# Substitutions in a minibinder against a Pseudoalteromonas zinc uptake regulation protein

Target sequence (possibly one domain of the protein): MLSIEKEAELKKRFKLAGVKATQKRMEIFHTLVLANRALSPYELAHFCENDFSLSIPVVSIYRTLDLLVSVNLVHKLDLVNKYIACAHLECQSHHPHSQFLICNVCQKVTEIHIPHTITNELSEHIAKHGFQLKSPQYEFQGICQACSS

Starting 70-residue binder: NNSKIVVKEFLDAMRKLLEIVRKDKSSADKMRKIALDVAEEAKGRATPIQAEFIEDRYNFFISEINEAAQ

Modelled complex:
């Protein structure tokens, strides 16, 4: 649930990016926040229709999700082609990079924050092989505790 | 049943209130009070997930009214 203060901070993120926080964009965003899990664009459209009777064309959802990723409100999970609302909506200037644990069995996604000391050491080891990581946002596939029994 | 259209009705009402404030900044206090009453009535008819959505959208609309009134 988002307070009035968090809603004002969201609008500042849009302004800094030169993008309007239109009603349709915010409807899609708030639906994704409420879902509190990773959704494909089709799953998001289904959620809007089923729970809110909001019919939004899937092409409009794709465009809006790309926009929300560009303003750091949503993370795209490339390995599963799904989108999840950012868990940290409180600060724009020093937004921590997120890592995602994806269960191969149940498809549950968990957002974690690996300490900078660990991610920096990883980047340094990779750099020794002549490769520069473009982004510290990592996706890890595996099996969650509930599925490993 | 009434829960099927409650979110759409709420959103339409909020947009109308915001348009009024954009045309007349002095209406902001009155429109915020109406927005609260409308949101509470809508949540009373909503499923739990619809009520959470209405609350988040209400807070966004209040933020929009506040900006329009300055």
């Amino acid at each position: 649930m988002l307070s009035i203060e968090k809603e004002a901070e969201l609008k500042k993120r849009f302004k800094l990016a030169g993008v309007k926080a239109t009603q349709k964009r915010m409807e899609i965003f708030h639906t994704l926040v409420l879902a509190n899990r990773a959704l494909s664009p089709y799953e998001l459209a289904h959620f809007c229709e089923n729970d809110f009777s909001l019919s939004i064309p899937v092409v409009s959802i794709y465009r809006t999700l790309d926009l929300l990723v560009s303003v750091n409100l949503v993370h795209k999970l490339d390995l599963v082609n799904k989108y999840i609302a950012c868990a940290h909506l409180e600060c724009q200037s020093h937004h921590p990079h997120s890592q995602f644990l994806i269960c191969n069995v149940c498809q549950k996604v968990t957002e974690i924050h690996i300490p900078h000391t660990i991610t920096n050491e990883l980047s340094e080891h990779i750099a020794k092989h002549g490769f520069q990581l473009k982004s510290p946002q990592y996706e890890f596939q595996g099996i969650c505790q509930a599925c490993s029994s | 049943n009434n829960s099927k259209i409650v979110v759409k009705e709420f959103l339409d009402a909020m947009r109308k209130l915001l348009e009024i404030v954009r045309k007349d900044k002095s209406s902001a206090d009155k429109m915020r009070k109406i927005a609260l009453d409308v949101a509470e009535e809508a949540k009373g008819r909503a499923t739990p997930i619809q009520a959470e959505f209405i609350e988040d959208r209400y807070n966004f609309f209040i933020s929009e009214i506040n900006e329009a009134a300055q």

The site comprised the target's N-terminus and first helix, the stretch from Lys20 to Leu34, and a patch from Phe47 to Leu54. The binder met it with helices 1 and 3. All structures and binding effects described here were computed, not measured.

## Glu52→Arg

Glu52→Arg was predicted to benefit binding relative to the starting design. Both side chains lay against target Leu34 from helix 3, and no salt bridge appeared, so the contacts did not explain the gain. This variant became the running best.

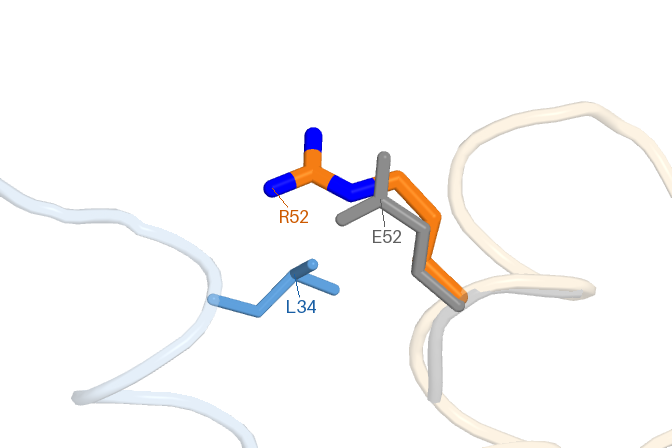
Glu52→Arg beside target Leu34, with the old side chain gray, the new one orange and target residues blue. In every panel, a dashed line is a polar contact in that particular model; the description keeps to bonds found in a majority of the models.

## Asp56→Glu

The computed effect of Asp56→Glu was neutral. Either acid touched target Met1 and His30 and hydrogen-bonded to the Leu2 backbone. Glutamate added contact with Leu2 but sat near the like-charged target Glu7, perhaps offsetting any benefit. Asp56 stayed.

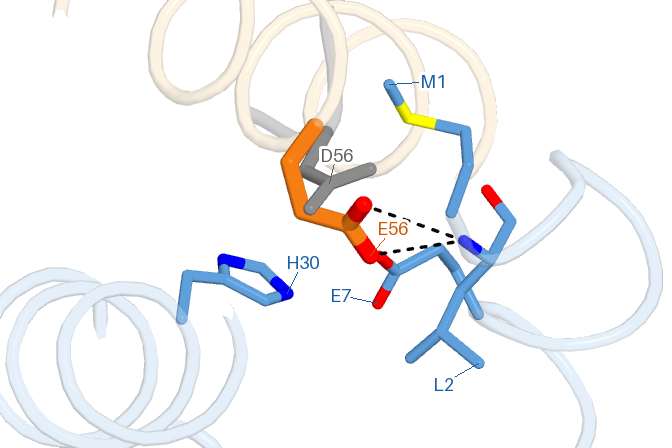
Asp56→Glu with target Met1, Leu2, Glu7 and His30.

## Val7→Ile

According to the prediction, Val7→Ile made the binder no better or worse at holding the target. Both branched side chains rested against target Phe52 from helix 1, and the extra carbon found no new partner. Val7 was retained.

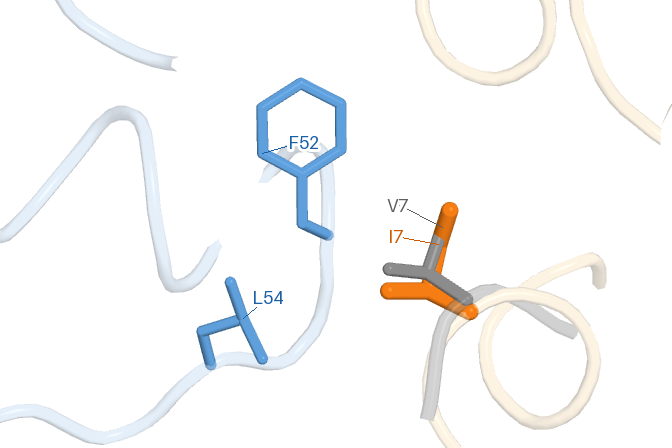
Val7→Ile with target Phe52 and Leu54.

## Glu64→Leu

Against the running best, Glu64→Leu sharply lowered predicted affinity. Glutamate had formed a salt bridge with target Lys11, which leucine cannot do. The variant could not be placed reliably on the target, so the cause remained uncertain, and it was discarded.

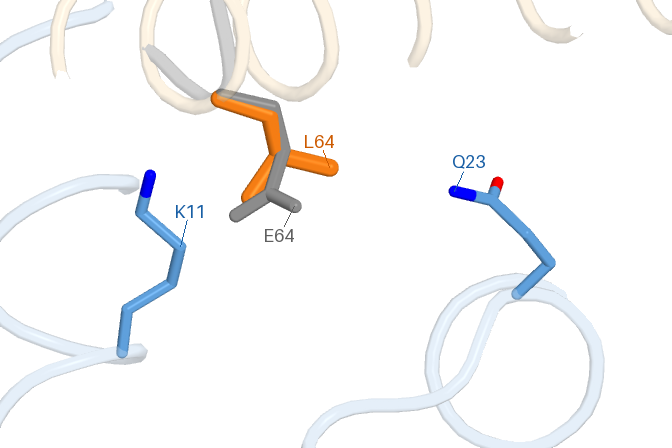
Glu64→Leu, overlaid on the earlier pose, with target Lys11 and Gln23.

## Gln50→Met

Gln50→Met was predicted to be highly detrimental, and was rejected. Glutamine had touched target Phe52 and hydrogen-bonded to the backbone of target Asp51. No dependable binding geometry emerged for methionine, which is similar in size but lacks the amide, suggesting that the hydrogen bond mattered.

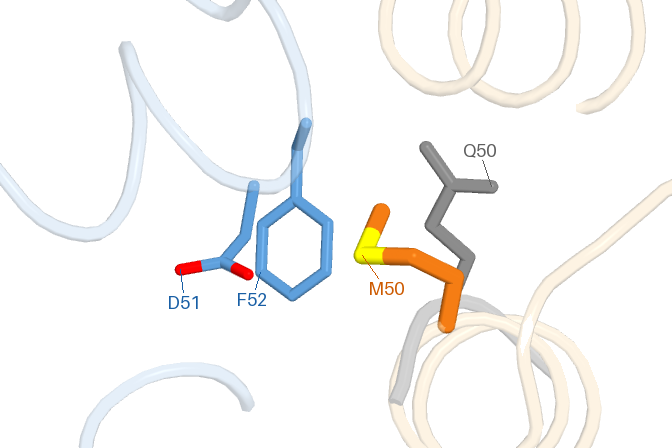
Gln50→Met, overlaid on the earlier pose, with target Asp51 and Phe52.

## Phe60→Tyr

The modelled effect of Phe60→Tyr was unfavorable. Tyrosine kept the ring's contacts with target Glu7, Lys11, Met26 and His30 and added a hydrogen bond to the Ala21 backbone. That bond may not have repaid the cost of taking a hydroxyl out of water. Phe60 stayed.

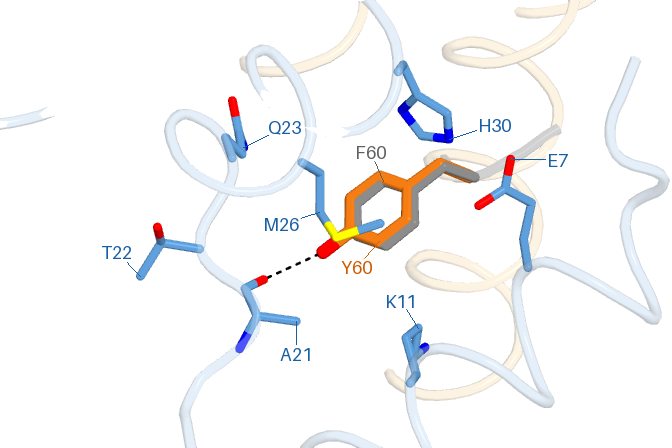
Phe60→Tyr with target Glu7, Lys11, Ala21, Met26 and His30.

## Ile49→Asn

In the prediction, Ile49→Asn left the binder's hold unchanged. Isoleucine had touched target Leu34, Phe47 and Asp51. Asparagine kept Leu34, lost Phe47 and hydrogen-bonded to Asp51, apparently an even trade of nonpolar for polar contact. It was not adopted.

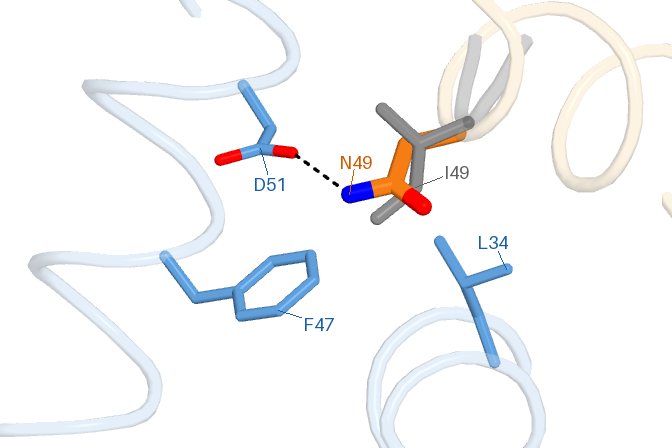
Ile49→Asn with target Leu34, Phe47 and Asp51.

## Arg57→Gln

Compared with the running best, Arg57→Gln raised predicted affinity. Arginine had hydrogen-bonded to target Gln23 and His30 and leaned on Met26. Glutamine kept the His30 bond, bonded to the Met26 backbone and touched Glu27, while binder Arg15 picked up a bond to Gln23. The shorter, neutral amide may have fitted this stretch of target helix more snugly. It joined Arg52 in the running best.

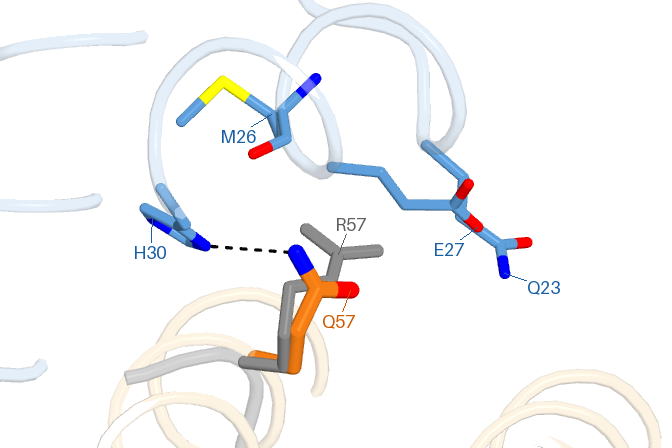
Arg57→Gln with target Gln23, Met26, Glu27 and His30.

## Phe53→Trp

Phe53→Trp was expected to be detrimental to binding. Phenylalanine sat among target Glu27, His30, Leu34, Phe52 and Leu54; tryptophan kept these and hydrogen-bonded to Thr31. However, binder Leu11 lost target Leu54 and binder Ile49 lost target Asp51, as though the larger ring had pushed its neighbors away. Phe53 was kept.

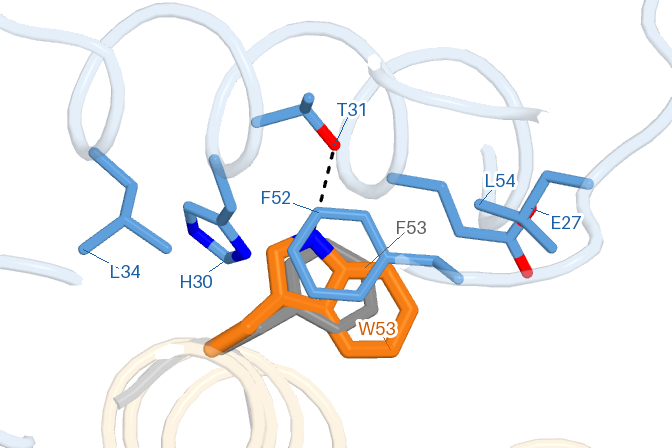
Phe53→Trp with target Glu27, His30, Thr31, Leu34, Phe52 and Leu54.

## Gln57→Glu

The computed effect of Gln57→Glu was strongly unfavorable, and the model settled on no credible complex. Glutamate normally cannot donate a hydrogen bond to the target Met26 backbone, and it would put a negative charge beside target Glu27. Arginine and glutamine, both donors and neither acidic, had avoided these likely problems. Gln57 stayed.

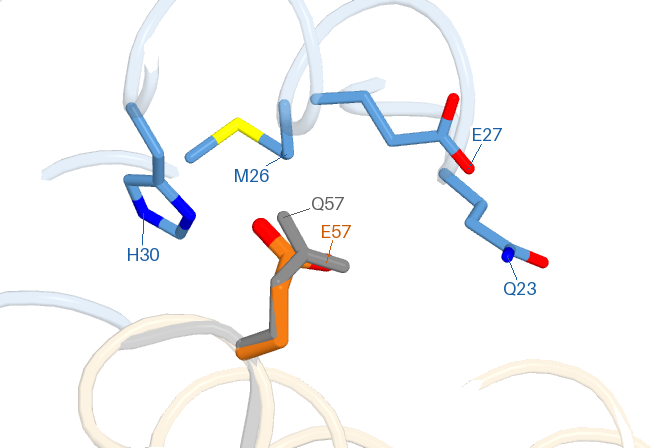
Gln57→Glu, overlaid on the earlier pose, with target Gln23, Met26, Glu27 and His30.

## Lys4→Glu

According to the prediction, Lys4→Glu made the binder much worse at holding the target, and it was dropped. Lys4 had bonded to target Ser53 through its own backbone, which glutamate shares, so that contact did not explain the result. Charge reversal near target Asp51 was one possibility, but the variant's placement was too uncertain to tell.

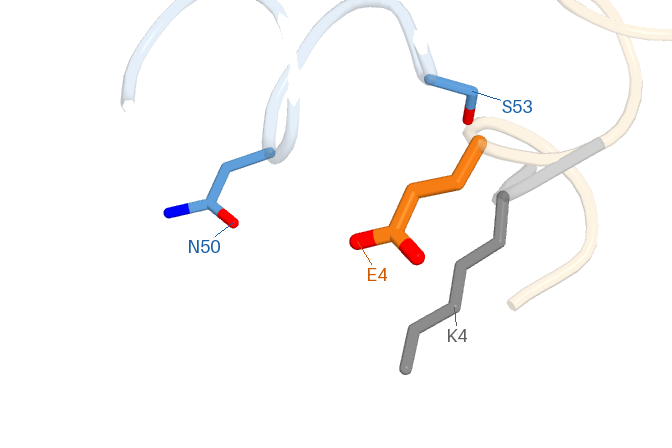
Lys4→Glu with target Asn50 and Ser53.

## Ile62→Phe

Ile62→Phe kept predicted affinity at the level of the running best. Either side chain touched only target Ile4, so the aromatic ring seemed to offer nothing extra. Ile62 remained.

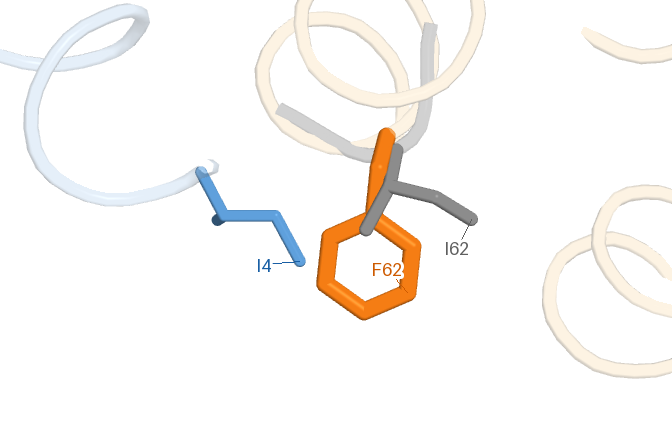
Ile62→Phe with target Ile4.

## Val7→Trp

Val7→Trp was predicted to be very harmful to binding, and gave no trustworthy docking arrangement. Valine and isoleucine had both fitted against target Phe52, so the much larger indole probably exceeded the available space. Val7 stayed.

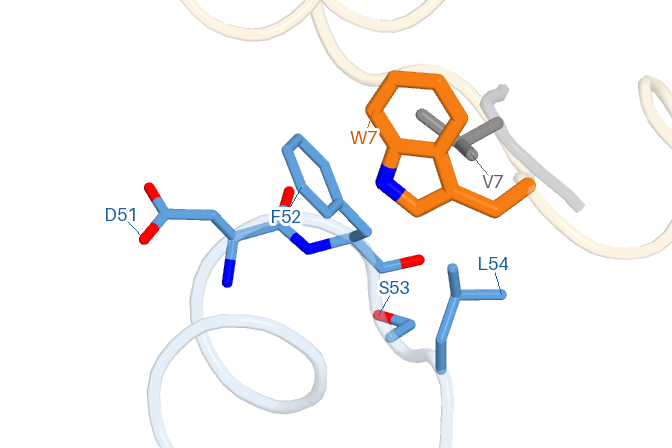
Val7→Trp, overlaid on the earlier pose, with target Asp51, Phe52, Ser53 and Leu54.

## Phe60→Glu

The modelled effect of Phe60→Glu was severely unfavorable, and it was rejected. The ring had lain among target Glu7, Lys11, Ala21, Gln23 and Met26. Glutamate's position could not be established, but it would remove a broad nonpolar surface and bring an acid near Glu7, either of which could have been costly.

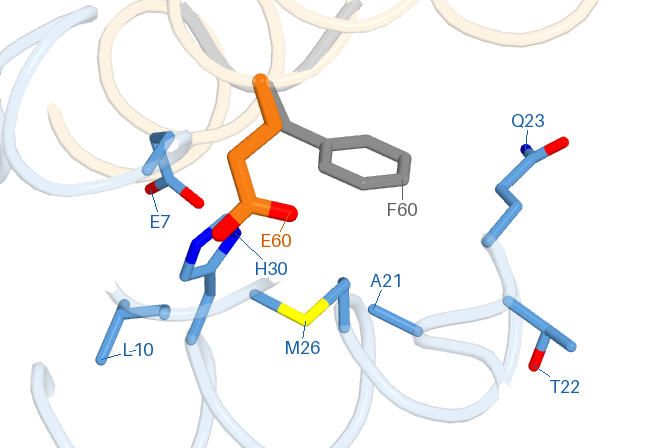
Phe60→Glu, overlaid on the earlier pose, with target Glu7, Ala21, Gln23 and Met26.

## Asp56→Tyr

In the prediction, Asp56→Tyr improved the binder's hold. Tyrosine gave up target Met1 and the hydrogen bond to the Leu2 backbone, but still touched Leu2 and His30 and now reached Val33 and Leu34. Covering this nonpolar patch, which neither acid had done, probably outweighed the lost bond. Tyr56 entered the running best alongside Arg52 and Gln57.

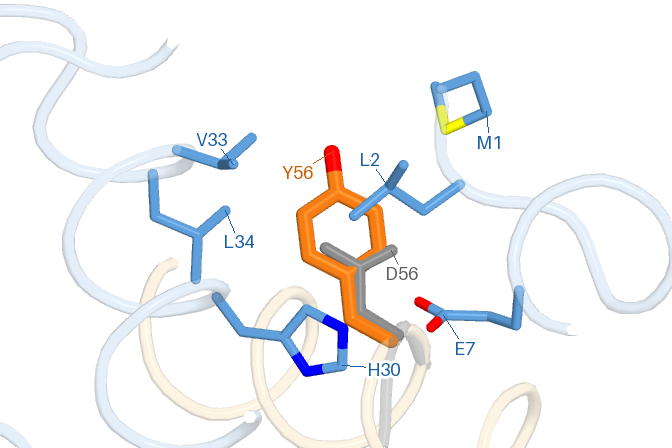
Asp56→Tyr with target Met1, Leu2, His30, Val33 and Leu34.

## Phe60→Tyr with Gln57 and Tyr56 present

Against the updated running best, Phe60→Tyr left predicted affinity about level. Tyrosine kept target Glu7, Gln23 and Met26, lost Lys11 and Thr22, and hydrogen-bonded to the backbones of Ala21 and Gln23. The added Gln23 bond may have offset the earlier penalty, a reminder that a substitution's effect can depend on its surroundings. Phe60 was retained.

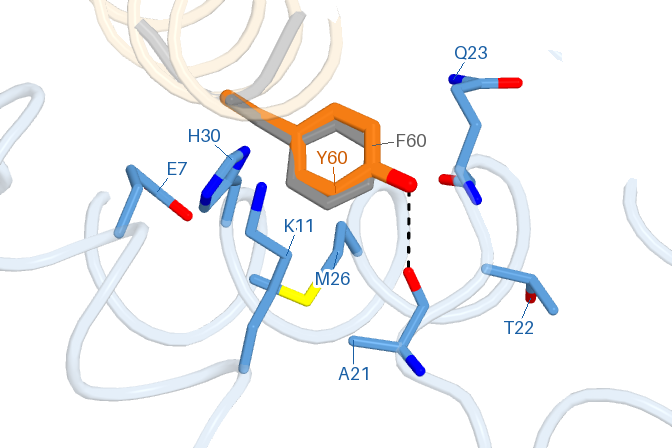
Phe60→Tyr with target Glu7, Lys11, Ala21, Thr22, Gln23 and Met26.

## Glu64→Pro

Glu64→Pro was predicted to be neutral and was not adopted. Proline still touched target Lys11, but without the salt bridge. In helix 1, binder Arg15 lost its links to target Gln23 and Glu27 while binder Leu11 gained contact with both.

The Glu64 salt bridge was thus apparently dispensable here, so its loss alone was a poor explanation for the leucine result. The binder had changed in between, and the contacts did not show why proline, usually disruptive in helices, was tolerated.

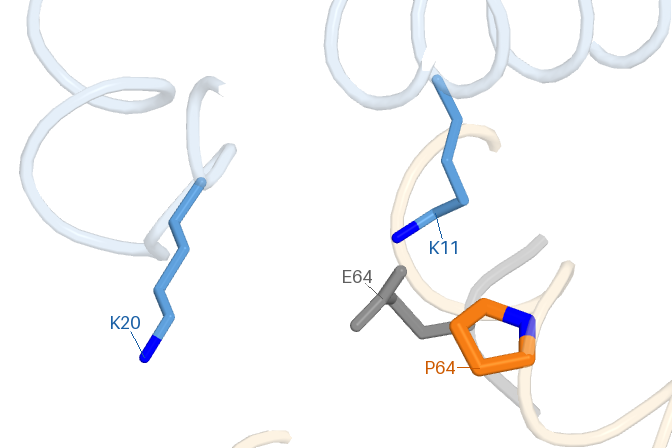
Glu64→Pro with target Lys11 and Lys20.

## The final design

The overall best was Glu52→Arg/Asp56→Tyr/Arg57→Gln, with all its substitutions in helix 3. Its interface was modelled with confidence, and it was predicted to bind far better than the starting design.

Final sequence: NNSKIVVKEFLDAMRKLLEIVRKDKSSADKMRKIALDVAEEAKGRATPIQARFIEYQYNFFISEINEAAQ

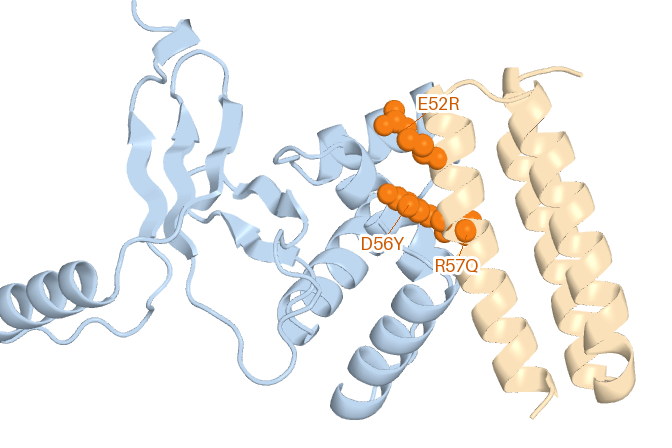
The final complex, with the target pale blue, the binder pale orange and side chains that differ from the start as orange spheres.

## What this target wants from a binder

The predictions favored an aromatic face on binder helix 3: Phe53 among target His30, Leu34, Phe52 and Leu54, Tyr56 reaching target Val33 and Leu34, and Phe60 against target Met26. They also favored neutral amides that could bond to the target backbone, with Gln50 at Asp51 and Gln57 at Met26. A modest branched side chain suited binder position 7, and arginine outperformed glutamate at 52 for unclear reasons. Binder positions 49 and 62 each tolerated the alternative tried.

The predictions argued against tryptophan at binder positions 7 and 53, glutamate at 4, 57 and 60, methionine at 50 and leucine at 64. Extra hydrogen bonds from Trp53 or Tyr60 brought no predicted gain, suggesting that a side chain's fit mattered more than simply adding a bond.